# Substitutions in a nanobody against FliS

The target is the flagellar secretion chaperone FliS from Hydrogenibacillus.

Target sequence: MYGGAMQYRMNQVLTAPPEELVLLLYDAAIKSGRQAVRAIAERDFAAANDRLIHMQEVLAALIRGLDLERPPARELYQLYDFMTRHLIAANLKKDAQNVQDVLALLEDLRETWAQAIRLARAEGAADRAAAPDDRRA

Starting nanobody (binder), numbered sequentially along the chain: EVQLQASGGGLVQPGGSLRLSCAASGITVSNYWNSWYRQAPGKQREVVATIFQRGFATYQDSVEGRFTISRDMAKNTVYLQMNSLKPEDTAVYFCNAVMIPKSDDDYWGQGTQVTVSS

Backbone model:
């Protein structure tokens, strides 16, 4: 009976534009990071370990998606690598501050990325409105 | 028009220090990710340090602990403080500004030579 939710998730991933896939990955890492901070505060170190490893897997996926020939991929690689090393250290020490530092960077990246997508979509709409013989109310 | 003016290079002995400056016009440096790159003779250009919009910074492993990237908002200038310089740090250094993810606004300064030798 239950197959609709699984099919929906597969369709969303397979059809998401590349820039929106990045937002989904940022959101996944942010969610796991908030869960990890809470787990550390509650001294649930098994849950903290699980959530921090998930964040590292998300960062690895972001790194694999980079084209280092195109700006700003080199800067992004350096940042994602720093975040990964910071999370490894946080997990060894159960240090919520390192996780919060990575969360702040991810939230800033997410907002910057989302704003750029909105601007690009607004430019696309304006270009279509300026096309010859094409009017909009 | 956008201009990045890099300066502060020179000849220095091993263990010495230099401070590179990248004065910007036509952009506000805090709206960009600002990086220092370097290129040694016969090698590819590599990122050395980056300062992000919120002031967080990252470094190449070989310079971490010796180099510090910073900004002065009043002067619209990005700095690279280079301490404990080694012959391996000899290169032309370039500053760079990029806005994420609308990366078509990638700007470069002219290079400044840093030479570390006795």
């Amino acid at each position: 009976m239950y197959g609709g939710a699984m099919q929906y998730r597969m369709n969303q991933v397979l059809t998401a534009p590349p820039e929106e896939l990045v937002l989904l990955l940022y959101d996944a890492a942010i969610k796991s990071g908030r869960q990890a901070v809470r787990a550390i505060a509650e001294r649930d170190f098994a849950a903290a370990n699980d959530r921090l490893i998930h964040m590292q897997e998300v960062l690895a996926a972001l790194i694999r998606g980079l084209d280092l020939e195109r700006p700003p991929a080199r800067e992004l690689y350096q940042l994602y690598d720093f975040m990964t090393r910071h999370l490894i250290a946080a997990n060894l020490k159960k240090d919520a501050q390192n996780v919060q530092d990575v969360l702040a960077l991810l939230e800033d990246l997410r907002e910057t990325w989302a704003q750029a997508i909105r601007l690009a979509r607004a430019e696309g709409a304006a270009d279509r409105a300026a096309a010859p013989d094409d009017r909009r109310a | 028009e956008v201009q990045l003016q890099a300066s502060g290079g020179g000849l220095v002995q091993p263990g010495g220090s230099l401070r590179l400056s990248c004065a910007a016009s036509g952009i506000t440096v805090s709206n960009y990710w600002n990086s220092w790159y370097r290129q040694a003779p016969g090698k590819q250009r590599e990122v050395v340090a980056t300062i992000f919009q919120r002031g967080f910074a990252t470094y190449q492993d070989s310079v971490e602990g010796r180099f510090t990237i910073s900004r002065d908002m009043a002067k619209n200038t990005v700095y690279l403080q280079m301490n404990s310089l080694k012959p391996e740090d000899t290169a032309v250094y370039f500053c760079n500004a990029v806005m994420i993810p609308k990366s078509d606004d990638d700007y470069w300064g002219q290079g400044t030579q840093v030479t570390v030798s006795s």

Every structure and binding effect described here was predicted by computation rather than measured.

## Trial 1: F56D+I100E

In the starting binder, the first parent, Phe56 of CDR2 packed against target Leu79, Phe82 and Leu105, and Ile100 of CDR3 against target Pro72, Thr112 and Trp113. Making both acidic was predicted to diminish binding. No reliable pose emerged, plausibly because burying carboxylates against largely nonpolar surfaces is costly.

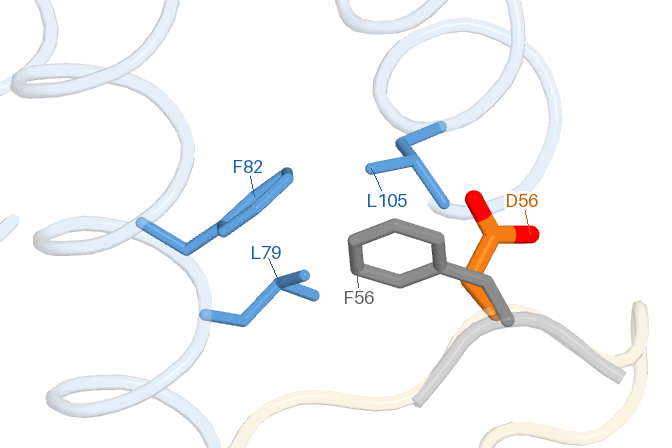
F56D laid onto the parent's pose near target Leu79, Phe82 and Leu105, with the old side chain gray, the new one orange and target residues blue. Here and below, any dashes link polar atoms that lie close in one sampled model; the text goes by what most predictions agree on, which may be fewer bonds.

## Trial 2: F52Y+M99R

Binder Phe52 in CDR2 rested on target Leu79, while Met99 in CDR3 had no lasting contact. The calculation favored this pair, which became the parent. Tyr52 still rested on Leu79 and Arg99 made no lasting contact either, leaving the gain unexplained.

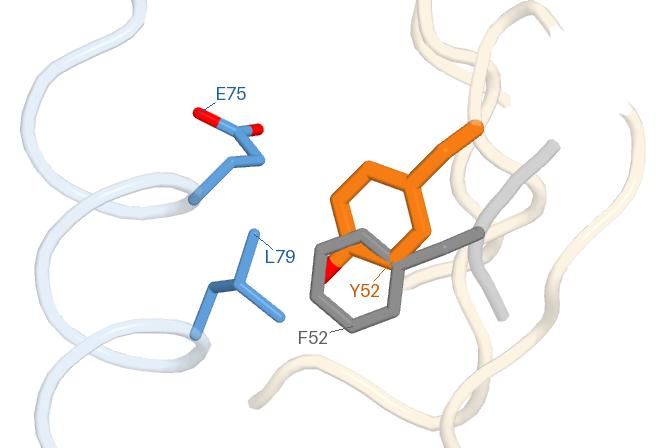
F52Y beside target Glu75 and Leu79.

## Trial 3: R54N+R99L

Binder Arg54 in CDR2 formed salt bridges with target Asp108 and Glu111; Arg99 had no regular partner. The variant was expected to be a weaker binder. Its placement was uncertain. Removing both positive charges near an acidic surface may have mattered, but their effects could not be separated.

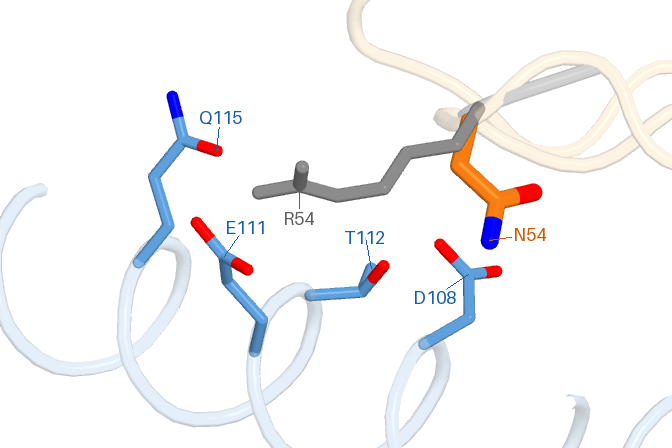
R54N laid onto the parent's pose near target Asp108, Glu111, Thr112 and Gln115.

## Trial 4: W33I+F56E

Binder Trp33 in CDR1 lay against target Glu75, Leu76 and Leu109, and Phe56 touched target Leu105. These substitutions were strongly disfavored by the calculation. No dependable pose was found. Isoleucine probably could not replace the broad indole surface, and glutamate would put a charge beside a leucine.

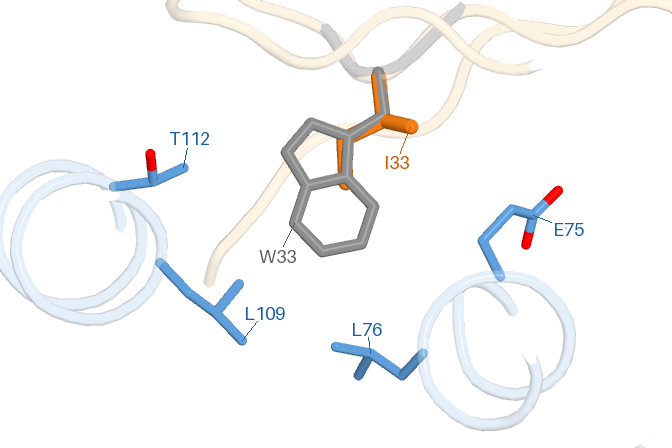
W33I laid onto the parent's pose near target Glu75, Leu76, Leu109 and Thr112.

## Trial 5: S35Y+Y52G

Binder Ser35 in CDR1 only grazed target Glu75, while Tyr52 packed against target Leu79. The pair was predicted to diminish binding greatly. The complex could not be modelled reliably; tyrosine may have crowded position 35, and glycine may have left a cavity at 52.

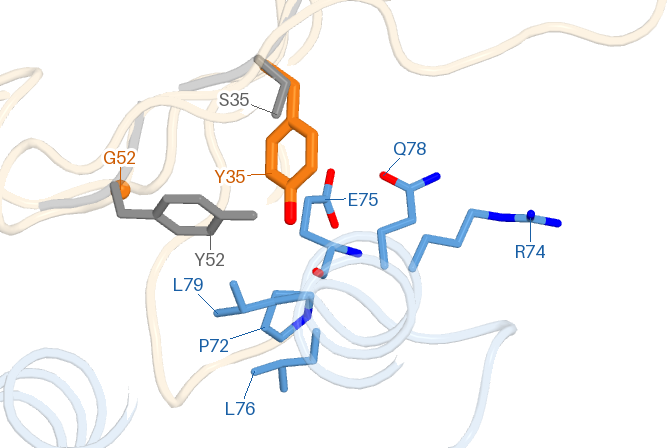
S35Y+Y52G laid onto the parent's pose near target Pro72, Arg74, Glu75, Leu76, Gln78 and Leu79.

## Trial 6: Y52I+V98Y

Binder Tyr52 contacted target Leu79, and Val98 in CDR3 sat against the target's loop residues Pro71 and Pro72. A much weaker binder was expected from this combination. It had no well-defined pose. Either losing the ring at 52 or forcing a large one against the prolines could have been responsible.

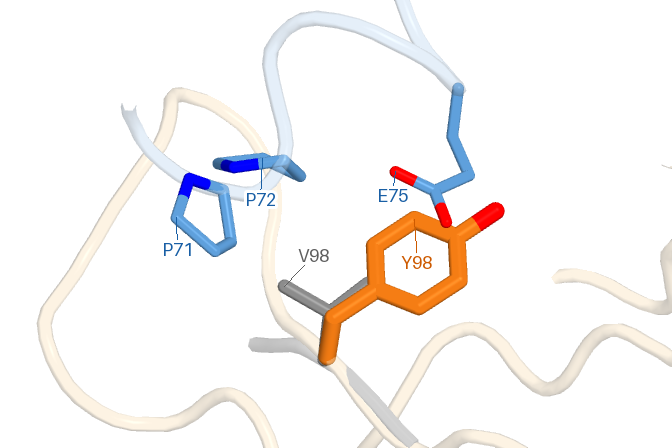
V98Y laid onto the parent's pose near target Pro71, Pro72 and Glu75.

## Trial 7: W33Y+F56Y

Binder Trp33 covered target Glu75, Leu76 and Leu109, and Phe56 met target Leu105. The calculation strongly disfavored tyrosines at these sites. No trustworthy pose resulted, suggesting that aromatic character alone was insufficient: Tyr33 offered a smaller ring, and both replacements brought hydroxyls toward nonpolar surfaces.

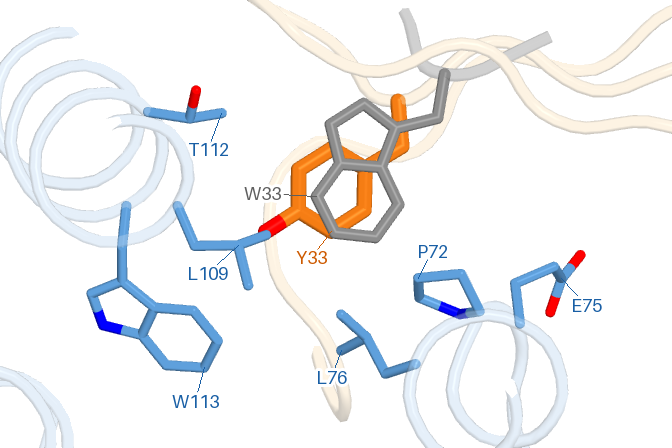
W33Y with target Pro72, Glu75, Leu76, Leu109, Thr112 and Trp113.

## Trial 8: P101L

Binder Pro101 in CDR3 packed against target Trp113, Ala116 and Ile117. Leucine here was predicted to boost binding greatly, and the variant became the parent. Leu101 kept those contacts and reached target Glu19, although binder Ile100 lost touch with target Pro72. The branched side chain probably filled this mostly hydrophobic patch better than proline's compact ring.

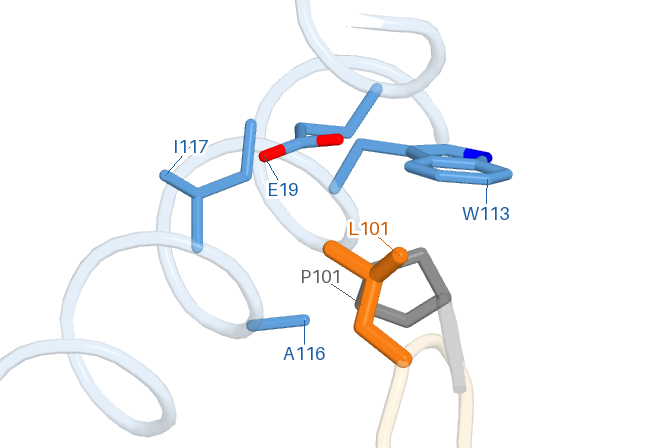
P101L with target Glu19, Trp113, Ala116 and Ile117.

## Trial 9: Y52F+L101A

In this parent, binder Tyr52 packed against target Glu75 and Leu79 and hydrogen-bonded to the Glu75 backbone. Leu101 spanned target Glu19, Trp113, Ala116 and Ile117. The variant was expected to be a weaker binder. Phe52 kept the packing without the hydrogen bond, and Ala101 reached only Trp113; either loss could account for the result.

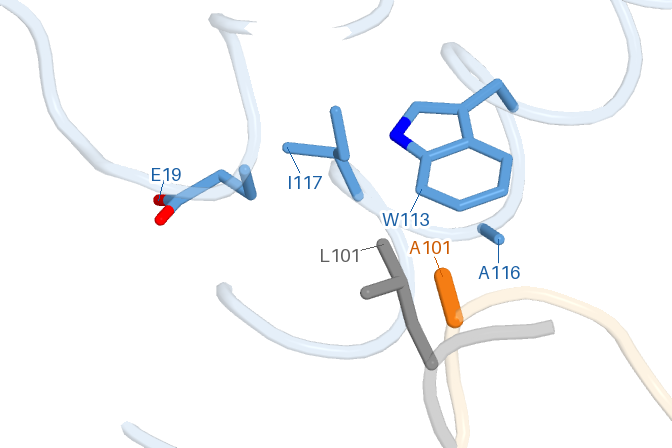
L101A with target Glu19, Trp113, Ala116 and Ile117.

## Trial 10: N96T+D106S

At the base of CDR3, binder Asn96 brushed target Glu75 and Asp106 packed against target Pro71. Predicted binding was essentially unchanged, so the parent was retained. Thr96 and Ser106 made the same contacts, suggesting that a small polar side chain sufficed at each site.

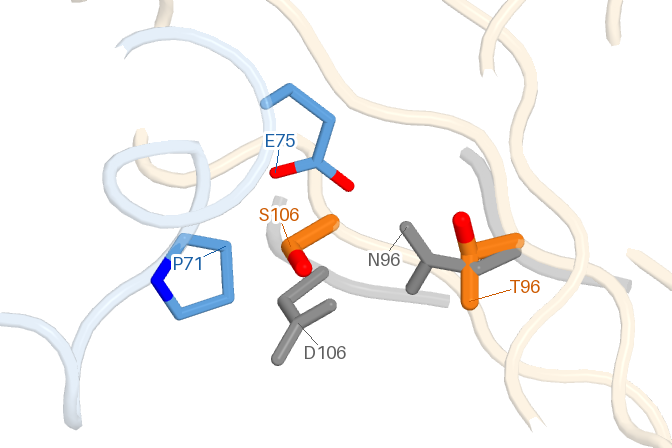
N96T+D106S beside target Pro71 and Glu75.

## Trial 11: W33F+L101F

Binder Trp33 touched target Pro72, Glu75, Leu76 and Leu109, while Leu101 occupied the patch around target Trp113. Phenylalanine at both positions was predicted to diminish binding sharply. Phe33 lost Glu75 and Leu109, and binder Arg54 lost its salt bridge to target Asp108. Phe101 kept leucine's contacts and added target Ala120. The smaller ring at 33 was a plausible cause, though Phe101 may have contributed.

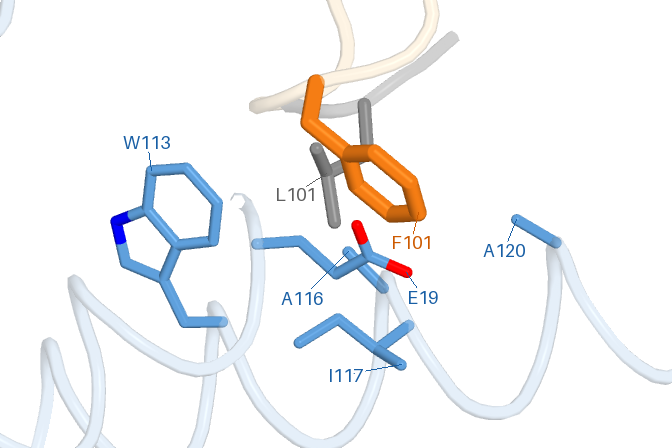
L101F with target Glu19, Trp113, Ala116, Ile117 and Ala120.

## Trial 12: R54N+R99K

Binder Arg54 formed a salt bridge with target Asp108, and Arg99 lightly touched target Pro72 and Glu123. The calculation was about neutral on this pair, and the parent stayed. Asn54 hydrogen-bonded to Asp108, and Lys99 grazed Pro72. The salt bridge thus seemed replaceable. Keeping a positive charge at 99 might explain the contrast with trial 3, but the parents also differed.

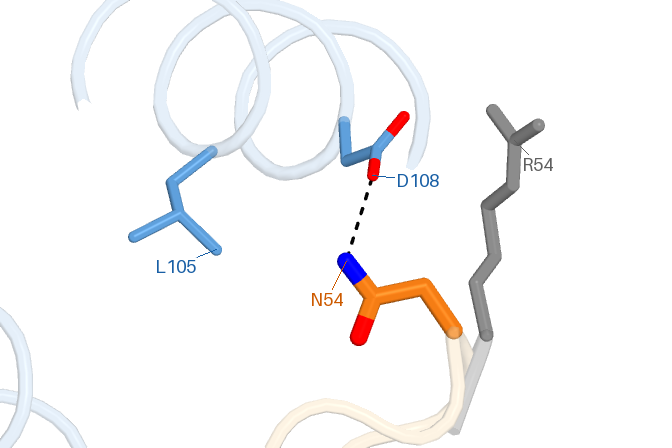
R54N beside target Leu105 and Asp108.

## Trial 13: Y59L+L101F

Binder Tyr59 in CDR2 scarcely met target Gln78, whereas Leu101 contacted target Glu19, Trp113, Ala116 and Ile117. This variant was expected to be a far weaker binder. Leu59 remained marginal, Phe101 touched only Ala116, and binder Val47 lost Gln78. The rigid ring may have fitted poorly, although Tyr59 might also have supported the nanobody's fold.

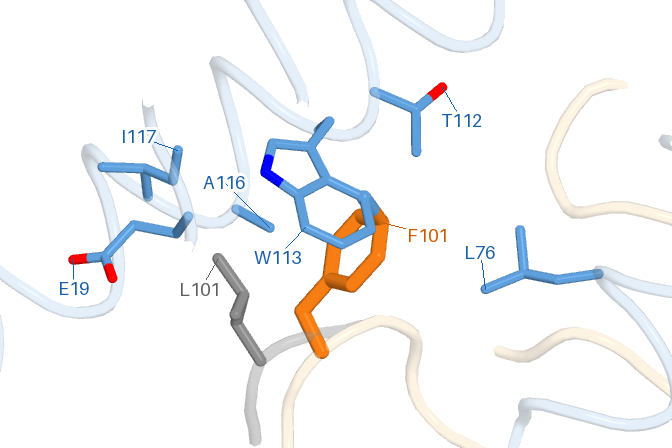
L101F with target Glu19, Leu76, Thr112, Trp113, Ala116 and Ile117.

## Trial 14: Y52F+N96L

Binder Tyr52 hydrogen-bonded to the backbone of target Glu75, a residue that Asn96 only skimmed. The pair was disfavored by the calculation. Leu96 gained packing against target Pro71 and nearby framework contacts rearranged, while Phe52 lacked the hydrogen bond. As in trial 9, the missing hydroxyl was a likely contributor, though it was never removed alone.

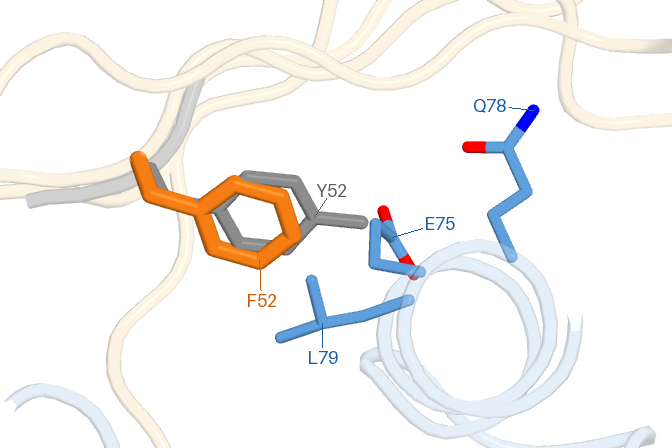
Y52F with target Glu75, Gln78 and Leu79.

## Trial 15: L101F+K102L

Binder Leu101 sat on the patch around target Trp113, and neighboring Lys102 formed a salt bridge with target Glu123. The substitutions were predicted to diminish binding. The pose shifted: Phe101 contacted target Tyr8, Tyr26, Leu76, Leu109, Thr112 and Trp113, while Leu102 gave up the salt bridge for target Thr112, Gln115 and Ala116. The new packing apparently did not compensate for disturbing the original fit.

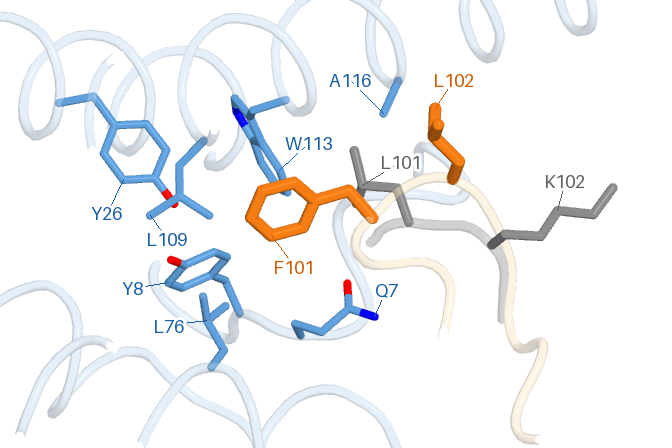
L101F+K102L, with the parent laid onto the new pose, near target Gln7, Tyr8, Tyr26, Leu76, Leu109, Trp113 and Ala116.

## Trial 16: T58L+I100L

Binder Thr58 in CDR2 touched target Leu79, and Ile100 packed against target Trp113 and Ala116. The variant was expected to be a stronger binder and became the parent. Leu58 covered target Gln78, Leu79 and Phe82, while Leu100 contacted target Pro72, Leu76, Thr112 and Trp113. Better nonpolar packing at either or both sites probably outweighed the loss of the salt bridge between binder Lys102 and target Glu123.

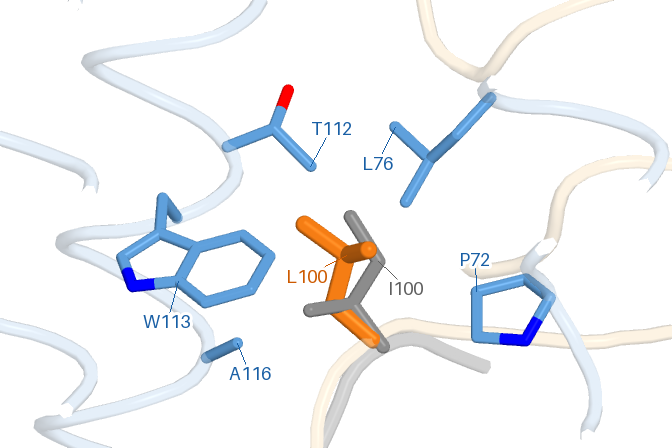
I100L with target Pro72, Leu76, Thr112, Trp113 and Ala116.

## Trial 17: T50K+Y52T

Binder Thr50 in CDR2 hydrogen-bonded to target Gln78, while Tyr52 bonded to the backbone of target Glu75 and packed against Glu75 and Leu79. The calculation disfavored the pair. Lys50 kept the Gln78 bond and added a salt bridge to Glu75, and Thr52 hydrogen-bonded to target Asp108. These gains apparently failed to offset losing the tyrosine and some packing by binder Trp33, Phe56 and Leu58.

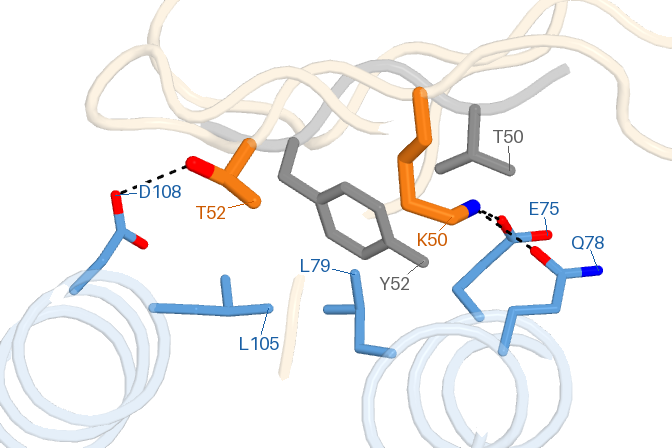
T50K+Y52T with target Glu75, Gln78, Leu79, Leu105 and Asp108.

## The final design and the target's preferences

The best design came from trial 16 and carried F52Y+T58L+M99R+I100L+P101L. It was expected to be a much stronger binder than the starting nanobody, with moderate confidence in the modelled interface.

Final sequence: EVQLQASGGGLVQPGGSLRLSCAASGITVSNYWNSWYRQAPGKQREVVATIYQRGFALYQDSVEGRFTISRDMAKNTVYLQMNSLKPEDTAVYFCNAVRLLKSDDDYWGQGTQVTVSS

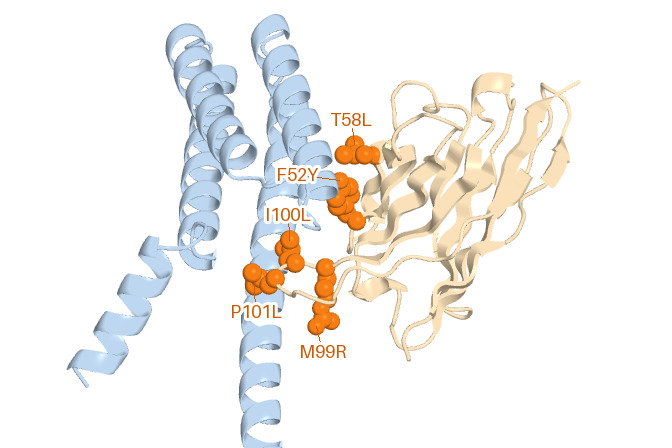
The final complex, with the target pale blue, the binder pale orange and side chains that differ from the start as orange spheres.

The predictions favored closely fitted nonpolar side chains across the FliS helices. Binder Trp33 covered target Pro72, Glu75, Leu76 and Leu109, while Phe56 and Leu58 shared target Leu79 and Phe82. In CDR3, Val98 met the target's proline loop, and Leu100 and Leu101 flanked target Trp113. Leucine at 101 had the clearest support, since only P101L was tested alone.

Polar groups were favored where they had partners: binder Tyr52 with the backbone of target Glu75, Tyr37 with Glu75, and Thr50 with target Gln78. Salt bridges from binder positions 54 and 102 appeared dispensable, and positions 96 and 106 tolerated small polar replacements.

The predictions argued against acidic residues at binder positions 56 and 100, replacing Trp33 or Tyr52, large rings at 35 or 98, and alanine or phenylalanine at 101. Each of these warnings came from paired substitutions, so individual blame remained an inference.